The target was a Knr4/Smi1-like domain-containing protein from Hyphomicrobiales: MDLKAINPKLYDMWIAQKKLGPGYFEESTDEDIKALEGEVKAELPQDYKEFLKEYSTVLARIGDGANYFTMTYQGKDVITWDATLIPWAKLTLLATRTLRKTMATDSTVGPRIPAGLVPLTIDNQSTLLIDIRDDEFGKVWYLPKIKRQTFGTNAYDWNDIGFVASSFTTFLSELDTKEELVAKYRYPVL

The starting design was a 63-residue minibinder: GVPEHIKSFRERMKPFSEEDRIPINARINLLQQTDDPEVIKELIEILNKRIAVVEKRVAEEKQ

The two are predicted to dock like this:
């Protein structure tokens, strides 16, 4: 994957993160990616796996960086952002176990995200998700508010999810600063 | 327990820059949302390691 060609601003954020050195830079091994695929019982999109192998560090927000994106949410086009970007495969595995399984201490709270979605990021209340269902494979979604209840129960369903991008590569290519996206699209910022 | 670990992590992070805190806070956020003992154990290990690296760098910069 040529991240610099896909998104130079995102590449610069990755370079800045990488310069922080050992302990800040986490690599996804083939074993980590296979463990994640084993957990979700499906092959992950190839472009996402290439990103995990080649650029897998914590892409944290650094000032007003290129961590804003558009989504179609509840019938409206909006601009939003995530406080953290893409974790490495091991951290994604832990997030997947947390959100796709029934809670250990409260069996009334089943999976908090849809079946067939894998968390790309996790913030305090939100997550970006990548789709591994056959008919939606590789699409990127955003759940602005994770509720402490089973997904698909009262007032917590797909209406709470925004569509972000048709593929992981497209998602990466469309990340930009707040200023650039507001100038380009003139959508409300959520 | 988990609340005591989080309190300790936040205290240790007080001298950190915002850029250093952001990726650590992402992991704390996940720790606050899980009750799986294996996930908790691994997250605490990950958090201790990352915070220790930042503590060392901050201490070296403040000589």
């Amino acid at each position: 994957m040529d991240l610099k060609a896909i998104n130079p601003k995102l590449y610069d954020m990755w370079i800045a993160q990488k310069k922080l050195g050992p302990g800040y830079f986490e690599e996804s091994t083939d074993e980590d990616i296979k463990a994640l695929e084993g957990e979700v019982k499906a092959e992950l999109p190839q472009d996402y796996k290439e990103f995990l192998k080649e650029y897998s560090t914590v892409l944290a927000r650094i000032g007003d960086g290129a961590n804003y994106f558009t989504m179609t949410y509840q019938g409206k086009d909006v601009i939003t952002w995530d406080a953290t970007l893409i974790p490495w495969a091991k951290l994604t595995l832990l997030a997947t176990r947390t959100l796709r399984k029934t809670m250990a201490t409260d069996s009334t709270v089943g999976p908090r995200i849809p079946a067939g979605l894998v968390p790309l990021t996790i913030d305090n209340q939100s997550t970006l998700l990548i789709d591994i269902r056959d008919d939606e494979f590789g699409k990127v979604w955003y759940l602005p508010k994770i509720k402490r209840q089973t997904f698909g129960t009262n007032a917590y369903d797909w209406n709470d999810i925004g569509f972000v991008a048709s593929s992981f590569t497209t998602f990466l290519s469309e990340l930009d600063t707040k200023e650039e996206l507001v100038a380009k699209y003139r959508y409300p910022v959520l | 327990g988990v609340p005591e670990h989080i309190k300790s992590f936040r205290e240790r992070m007080k001298p950190f820059s915002e850029e250093d805190r952001i990726p650590i806070n992402a992991r704390i956020n996940l720790l606050q949302q899980t009750d799986d003992p294996e996930v908790i154990k691994e997250l605490i290990e990950i958090l201790n390691k990352r915070i220790a690296v930042v503590e060392k760098r901050v201490a070296e910069e403040k000589q």

The site centered on a largely hydrophobic target patch comprising Trp88, Leu91, Leu94, Ala95, Thr98 and Ile122. Around it lay target loops carrying Gly23, Tyr24 and Glu26; Leu59, Arg61 and Ile62; and Met103 to Thr105. The binder faced this surface with helices 2 and 3 and their connecting loop.

All structures and binding outcomes here were predicted, and none was measured. Each step mutated the best design so far, called the baseline.

## Step 1: Arg50

Arg50 to Phe replaced a helix 3 residue that lay against target Gly23 and Tyr24, hydrogen-bonded to the Gly23 backbone and formed a salt bridge with Glu26. The predicted effect was positive, and Phe50 entered the baseline. The ring retained the Gly23 and Tyr24 contacts without either polar interaction, suggesting that aromatic packing suited this loop better than charge pairing.

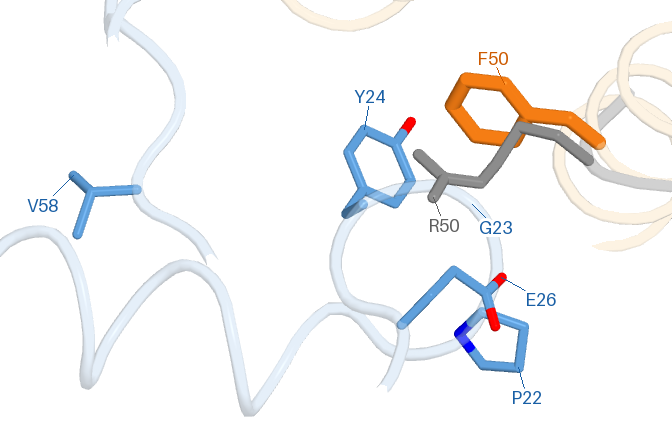
Arg50 to Phe beside target Gly23, Tyr24 and Glu26, with the old side chain gray, the new one orange and target residues blue. Throughout, dashed lines are the polar contacts of just the one model drawn; the discussion ignores those that don't recur across predictions.

## Step 2: Asn29, Val39, Leu43

Asn29 to Leu came with Val39 to Tyr and Leu43 to Ile. Asn29, on helix 2, had grazed target Ile122 to Asn124; on helix 3, Val39 touched target Leu94 and Arg97, and Leu43 touched Leu94. The variant badly underperformed in silico and was dropped. Leu29 met Asn124 and Tyr39 kept both partners, but Ile43 scarcely reached Leu94. Looser hydrophobic packing may have contributed, though no mutation was tested alone.

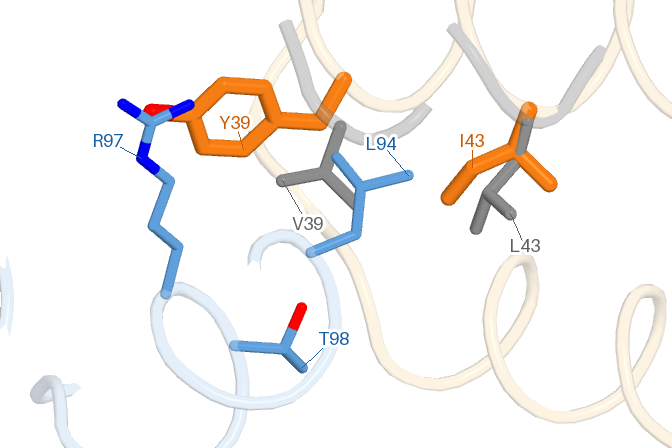
Val39 to Tyr and Leu43 to Ile near target Leu94, Arg97 and Thr98.

## Step 3: Asp20, Ala26, Asp35

This step combined Asp20 to Ile, Ala26 to Ile and Asp35 to Tyr. On helix 2, Asp20 had hydrogen-bonded to target Tyr24, and Ala26 had brushed target Thr84, Ile122 and Asp123. Loop residue Asp35 had nestled against target Met103 to Thr105, hydrogen-bonding to their backbone and to Thr105.

The mutations were predicted to diminish binding sharply and were discarded. Ile20 contacted Tyr24, Ile26 Thr84, and Tyr35 Met103 and Thr105. Losing both aspartates' hydrogen bonds probably outweighed this packing and the contacts that binder Gln33 gained.

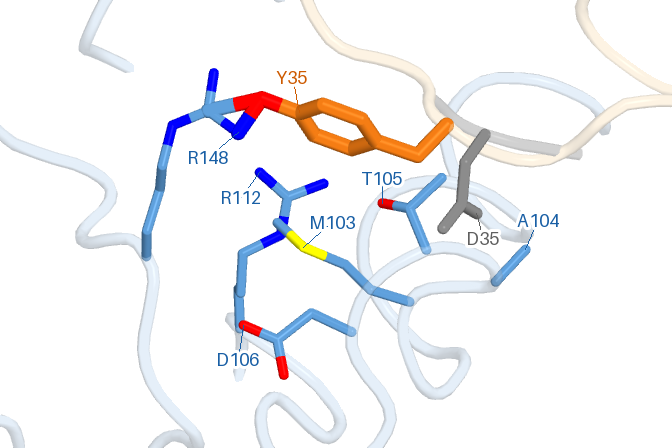
Asp35 to Tyr beside target Met103, Ala104 and Thr105.

## Step 4: Glu18, Glu19, Arg57

Glu18 to Asp, Glu19 to Asp and Arg57 to Lys all conserved charge. The helix 2 glutamates had touched target Ile62 and Arg61, respectively, while Arg57 on helix 3 hydrogen-bonded to target Tyr24. Predicted binding was essentially unchanged, so the baseline stayed. Asp19 added a salt bridge to Arg61 and a hydrogen bond to the Ile62 backbone, Asp18 lost contact, and Lys57 held on to Tyr24. Gains and losses may have canceled.

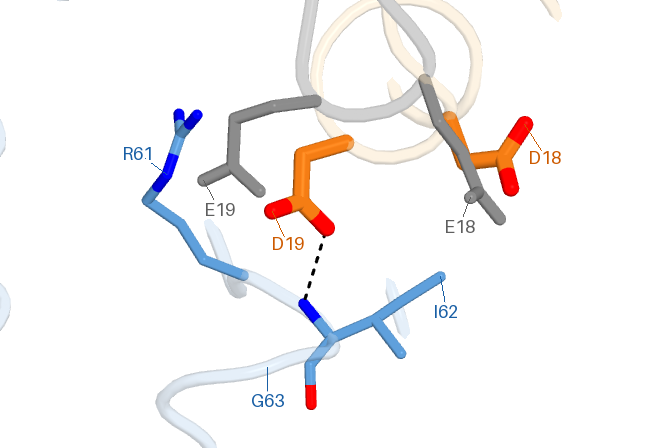
Glu18 to Asp and Glu19 to Asp near target Arg61 and Ile62.

## Step 5: Glu18, Asp35, Phe50

Next came Glu18 to Trp, Asp35 to Tyr and Phe50 to Asn, at positions that had contacted target Ile62, the Met103 loop, and Gly23 and Tyr24, respectively. The design was predicted to bind far more weakly and was set aside. Trp18 and Asn50 found no stable partners, and Tyr35 only skimmed its loop. Both variants containing Tyr35 thus fared poorly, which pointed to the aspartate's hydrogen bonds without isolating them.

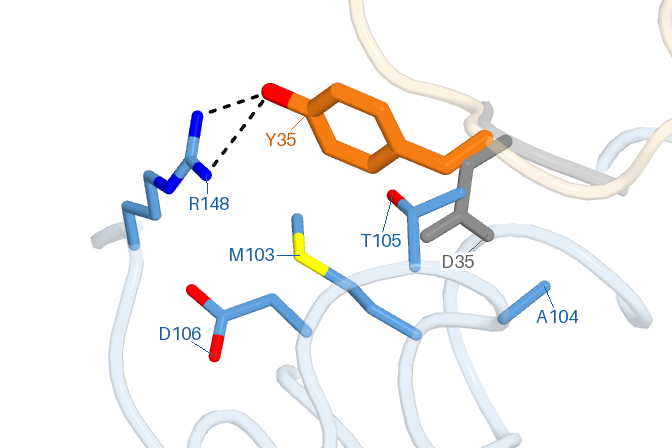
Asp35 to Tyr with target Met103 through Asp106.

## Step 6: Thr34

Thr34 to His changed a loop residue that rested on target Thr98 and hydrogen-bonded to it. This alone was predicted to destabilize the complex greatly, so Thr34 remained. His34 made only glancing contact with target Thr98 and Ile122, and the binder shifted: its Leu30 lost target Ala95 and Thr98, and its Arg27 lost target Leu91. The larger ring probably could not fit where threonine had.

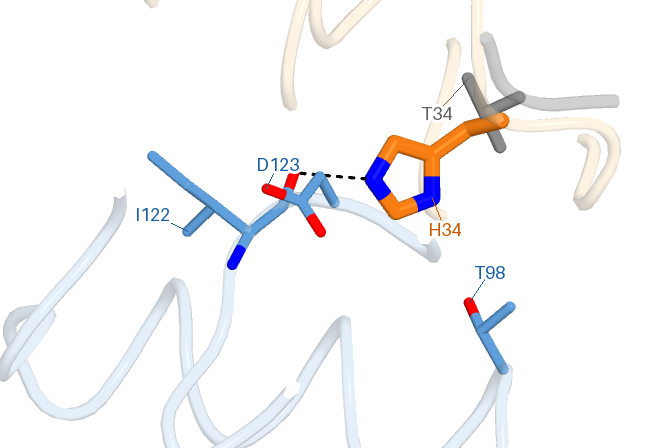
Thr34 to His near target Thr98, Ile122 and Asp123, with the old binder superimposed on the new pose.

## Step 7: Leu30, Thr34, Asp35

Leu30 to Ala was combined with Thr34 to Tyr and Asp35 to Gln. Leu30, on helix 2, had sat among target Leu94, Ala95, Thr98 and Ile122, while the other two hydrogen-bonded to target Thr98 and the Met103 loop. The predicted effect was strongly negative, and nothing was kept. No reliable binding arrangement emerged, plausibly because three neighboring anchors changed together.

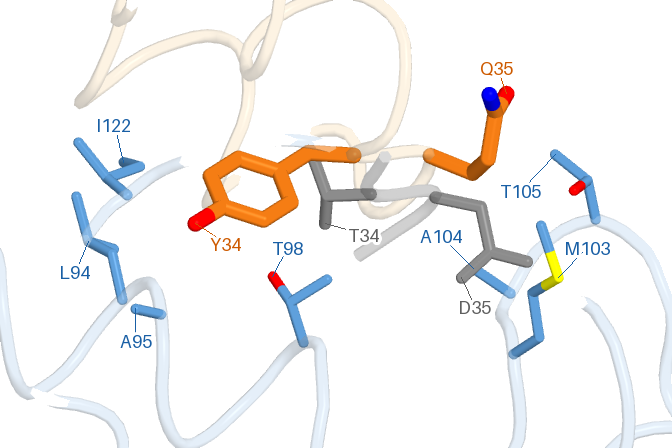
Thr34 to Tyr and Asp35 to Gln with target Thr98 and Met103 to Thr105.

## Step 8: Leu30

Leu30 to Arg, on its own, replaced the leucine seated among target Leu94, Ala95, Thr98 and Ile122. It underperformed in silico by a wide margin and was rejected. The binder could no longer be placed with confidence, likely because burying a charge in this mostly nonpolar patch was costly.

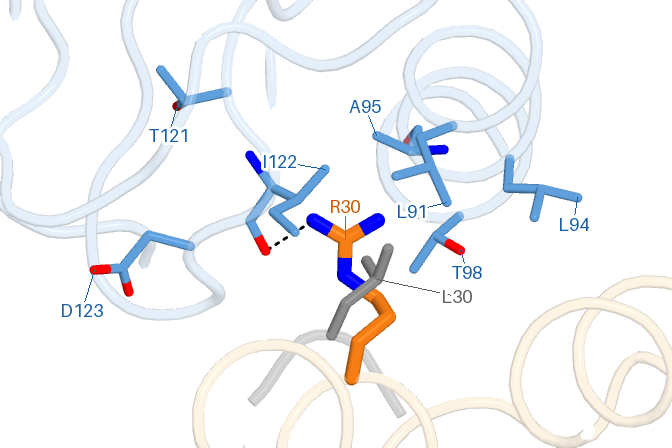
Leu30 to Arg with target Leu94, Ala95, Thr98 and Ile122.

## Step 9: Glu19, Ile22, Pro23

Helix 2 received Glu19 to Asp, Ile22 to Arg and Pro23 to Ile. Glu19 had touched target Arg61, Ile22 target Ile62, and Pro23, faintly, target Leu59. Together the mutations were predicted to boost binding, and all three joined the baseline.

Asp19 formed a salt bridge with Arg61 and a hydrogen bond to the Ile62 backbone, Arg22 spanned target Ile62 and Ala83, and Ile23 settled against Leu59. Replacing proline may also have steadied the helix. Asp19 had made the same bonds in step 4 without a net gain, so the credit belonged to the combination.

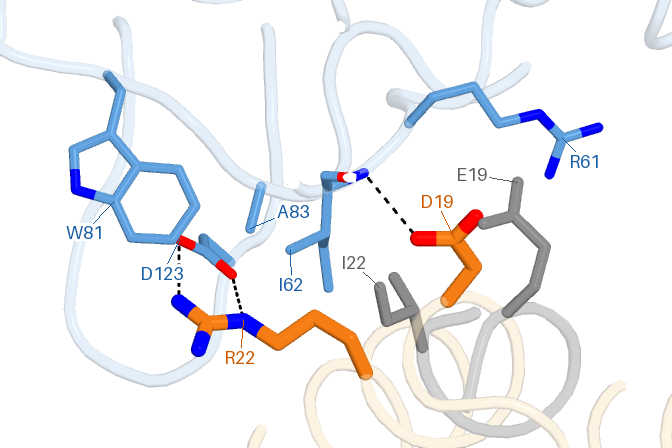
Ile22 to Arg and Glu19 to Asp beside target Arg61, Ile62 and Ala83.

## Step 10: Phe50

Phe50 to Arg put the starting residue in place of the ring lying on target Gly23 and Tyr24. The revertant was predicted to bind more weakly, and Phe50 stayed. Arg50 recovered its salt bridge with target Glu26 and hydrogen-bonded to the Tyr24 backbone, but did not cover Gly23. As in step 1, a flat ring seemed worth more than polar bonds that must compete with water.

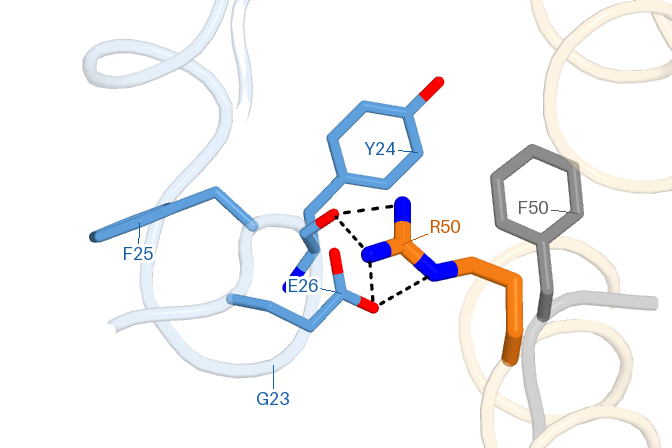
Phe50 to Arg near target Gly23, Tyr24 and Glu26.

## Step 11: Arg27

Arg27 to Gln altered a helix 2 side chain that ran along target Trp88 and Leu91. The predicted effect was negative, leaving the baseline intact. Gln27 lost Trp88 and hardly reached Leu91. Arginine's length, and perhaps the attraction between its positive charge and the tryptophan ring, appeared to matter.

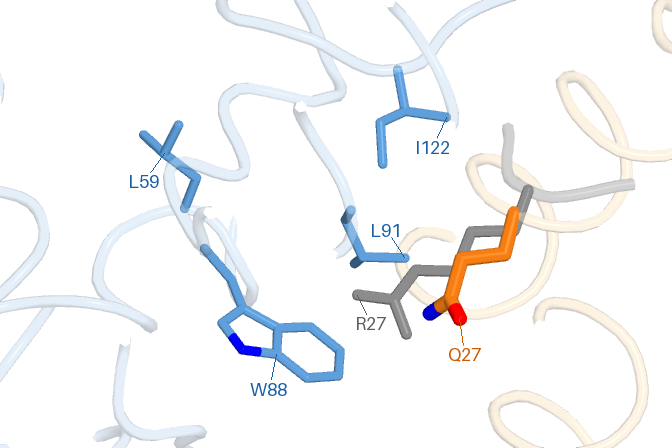
Arg27 to Gln beside target Trp88 and Leu91.

## Step 12: Arg22

Arg22 to Trp exchanged the residue spanning target Ile62 and Ala83. The variant roughly tied the baseline in silico and was not adopted. Trp22 added target Trp81, Asp123 and Asn124, including a hydrogen bond to Asp123, while binder Arg27 lost target Leu91. That loss may have offset the broader footprint.

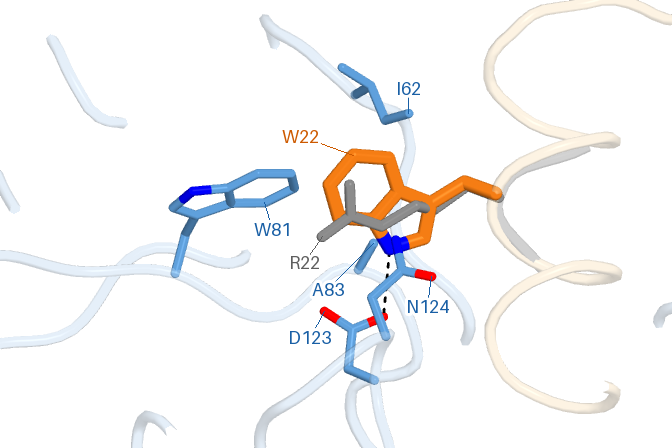
Arg22 to Trp among target Ile62, Trp81, Ala83, Asp123 and Asn124.

## Step 13: Asn25, Ala26, Arg57

The mutations were Asn25 to His, Ala26 to Thr and Arg57 to Phe. On helix 2, Asn25 had grazed target Asn124 and Ala26 had touched target Asp123; Arg57 had contacted target Leu20 and Tyr24, hydrogen-bonding to the Leu20 backbone. The set was predicted to destabilize the complex and was dropped. Thr26 kept Asp123, but His25 and Phe57 made no lasting contacts, and binder Arg27 left target Trp88. Either arginine's lost interactions could have been responsible.

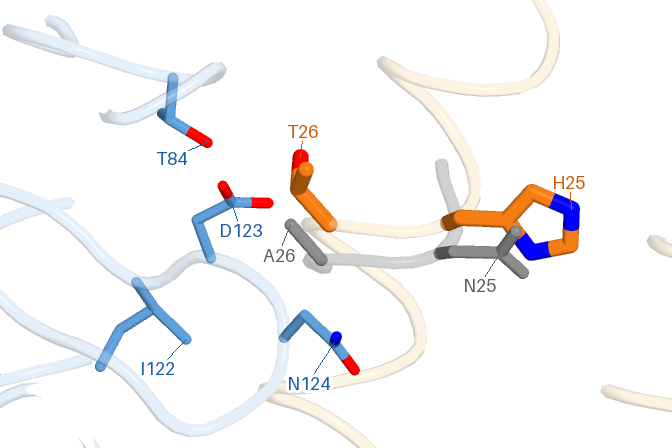
Asn25 to His and Ala26 to Thr near target Asp123 and Asn124.

## Step 14: Glu18, Ile46, Val54

Glu18 to Leu accompanied two helix 3 mutations, Ile46 to Phe and Val54 to Glu. The old residues had touched target Ile62, Trp88 and, lightly, Tyr24, respectively. The baseline outperformed this variant in silico and was retained. All three positions kept their partners, and Phe46 added target Gly23, but binder Arg27 lost Trp88 and binder Arg57 lost Tyr24. The bulkier Phe46 may have crowded Arg27, though it was never tested separately.

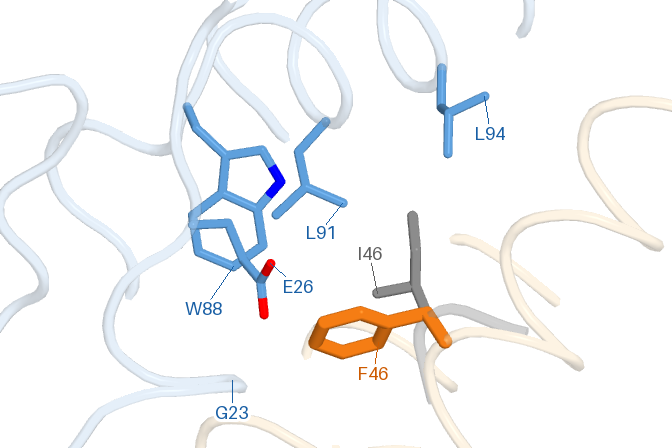
Ile46 to Phe near target Gly23, Trp88 and Leu91.

## Step 15: Asn29, Leu30, Arg57

Asn29 to Asp, Leu30 to Arg and Arg57 to Lys were made together. Asn29 had hydrogen-bonded to the backbone of target Asn124, Leu30 had contacted target Ala95, Thr98 and Ile122, and Arg57 had engaged target Leu20 and Tyr24. Predicted to bind much more weakly, the variant was discarded. Its placement was too uncertain to assign contacts. Given step 8, Arg30 was probably enough to explain this.

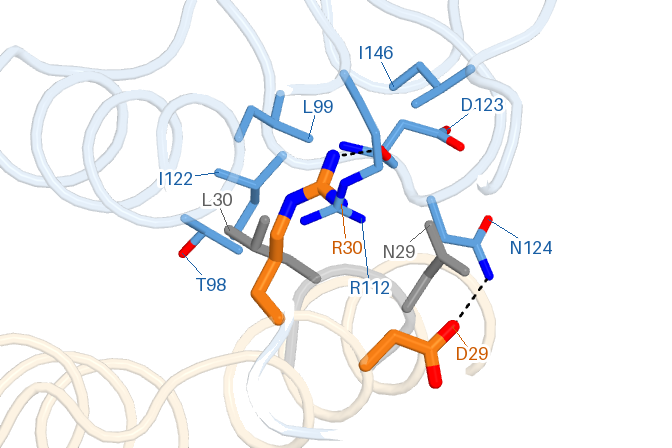
Leu30 to Arg and Asn29 to Asp with target Thr98, Ile122 and Asn124.

## Step 16: Ile23, Leu30, Thr34

Ile23 to Trp, Leu30 to Val and Thr34 to His changed residues that had met target Leu59, the patch around Ala95, and Thr98, respectively. They were predicted to diminish binding severely and were not kept. Trp23 only brushed Leu59, Val30 retained just target Ile122, and binder Arg27 lost both partners. His34 did hydrogen-bond to Thr98, but had already fared poorly alone, so the cost of the shorter valine remained unclear.

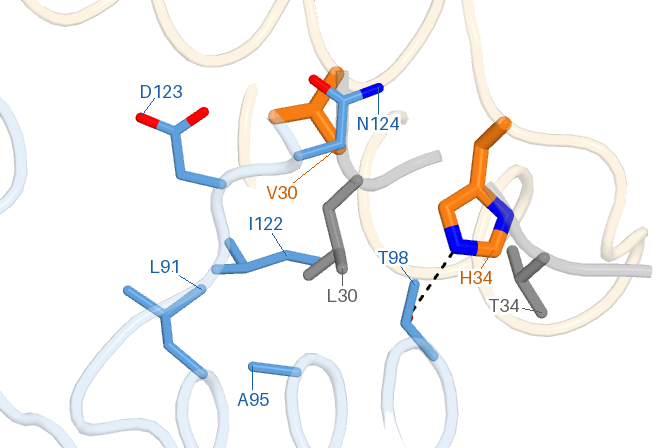
Leu30 to Val and Thr34 to His near target Ala95, Thr98 and Ile122.

## Step 17: Arg27, Glu42, Lys49

Arg27 to Gly came with Glu42 to Ser and Lys49 to Met. Arg27 had lain along target Trp88 and Leu91; on helix 3, Glu42 and Lys49 had formed salt bridges with target Lys90 and Glu26, respectively. The predicted effect was strongly negative, and the baseline stood. Gly27 and Met49 lost contact, while Ser42 kept only an existing contact with target Leu94. Lost packing, broken salt bridges and a flexible glycine within a helix could all have contributed.

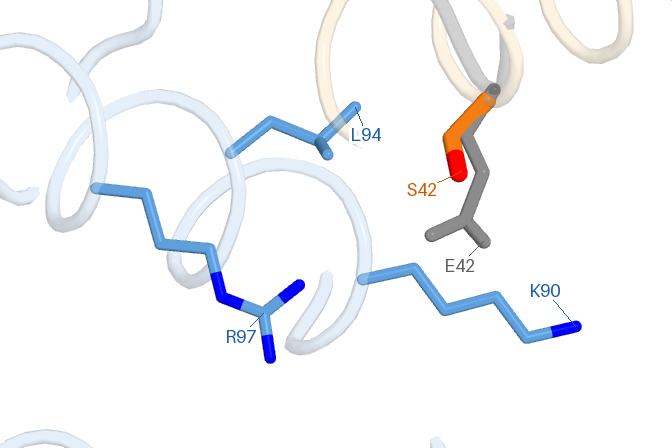
Glu42 to Ser near target Lys90, Leu94 and Arg97.

## The design and its interface

The best design was the baseline from step 9: GVPEHIKSFRERMKPFSEDDRRIINARINLLQQTDDPEVIKELIEILNKFIAVVEKRVAEEKQ

It carried Glu19 to Asp, Ile22 to Arg, Pro23 to Ile and Arg50 to Phe. It was predicted to bind far more tightly than the starting design, through a confidently modeled interface.

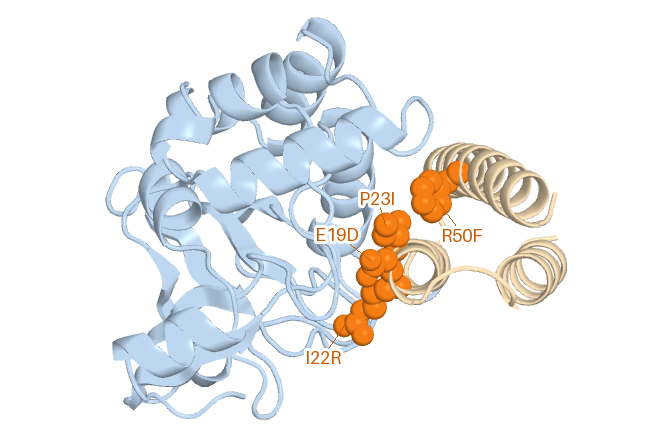
The final complex, with the target pale blue, the binder pale orange and side chains differing from the start as orange spheres.

At the center, the predictions favored a hydrophobic Leu30 against target Ala95, Thr98 and Ile122, a compact Thr34 beside Thr98, and a long Arg27 along target Trp88 and Leu91. To one side, they preferred an aromatic Phe50 over target Gly23 and Tyr24. Single mutations supported all four choices.

Less directly, combined mutations favored Asp35 hydrogen-bonding to the target's Met103 loop, and Asp19, Arg22 and Ile23 together along target Leu59 to Ile62, although position 22 also tolerated tryptophan. They were also consistent with keeping Leu43 and Ile46 for hydrophobic packing, Glu42 and Lys49 for salt bridges, and a basic hydrogen-bond donor at 57.

In the binder, the predictions argued against arginine at 30 or 50, a ring at 34, shortening 27 and, more tentatively, replacing Asp35. Extra contacts alone did not ensure better predicted binding, particularly when existing ones were lost elsewhere.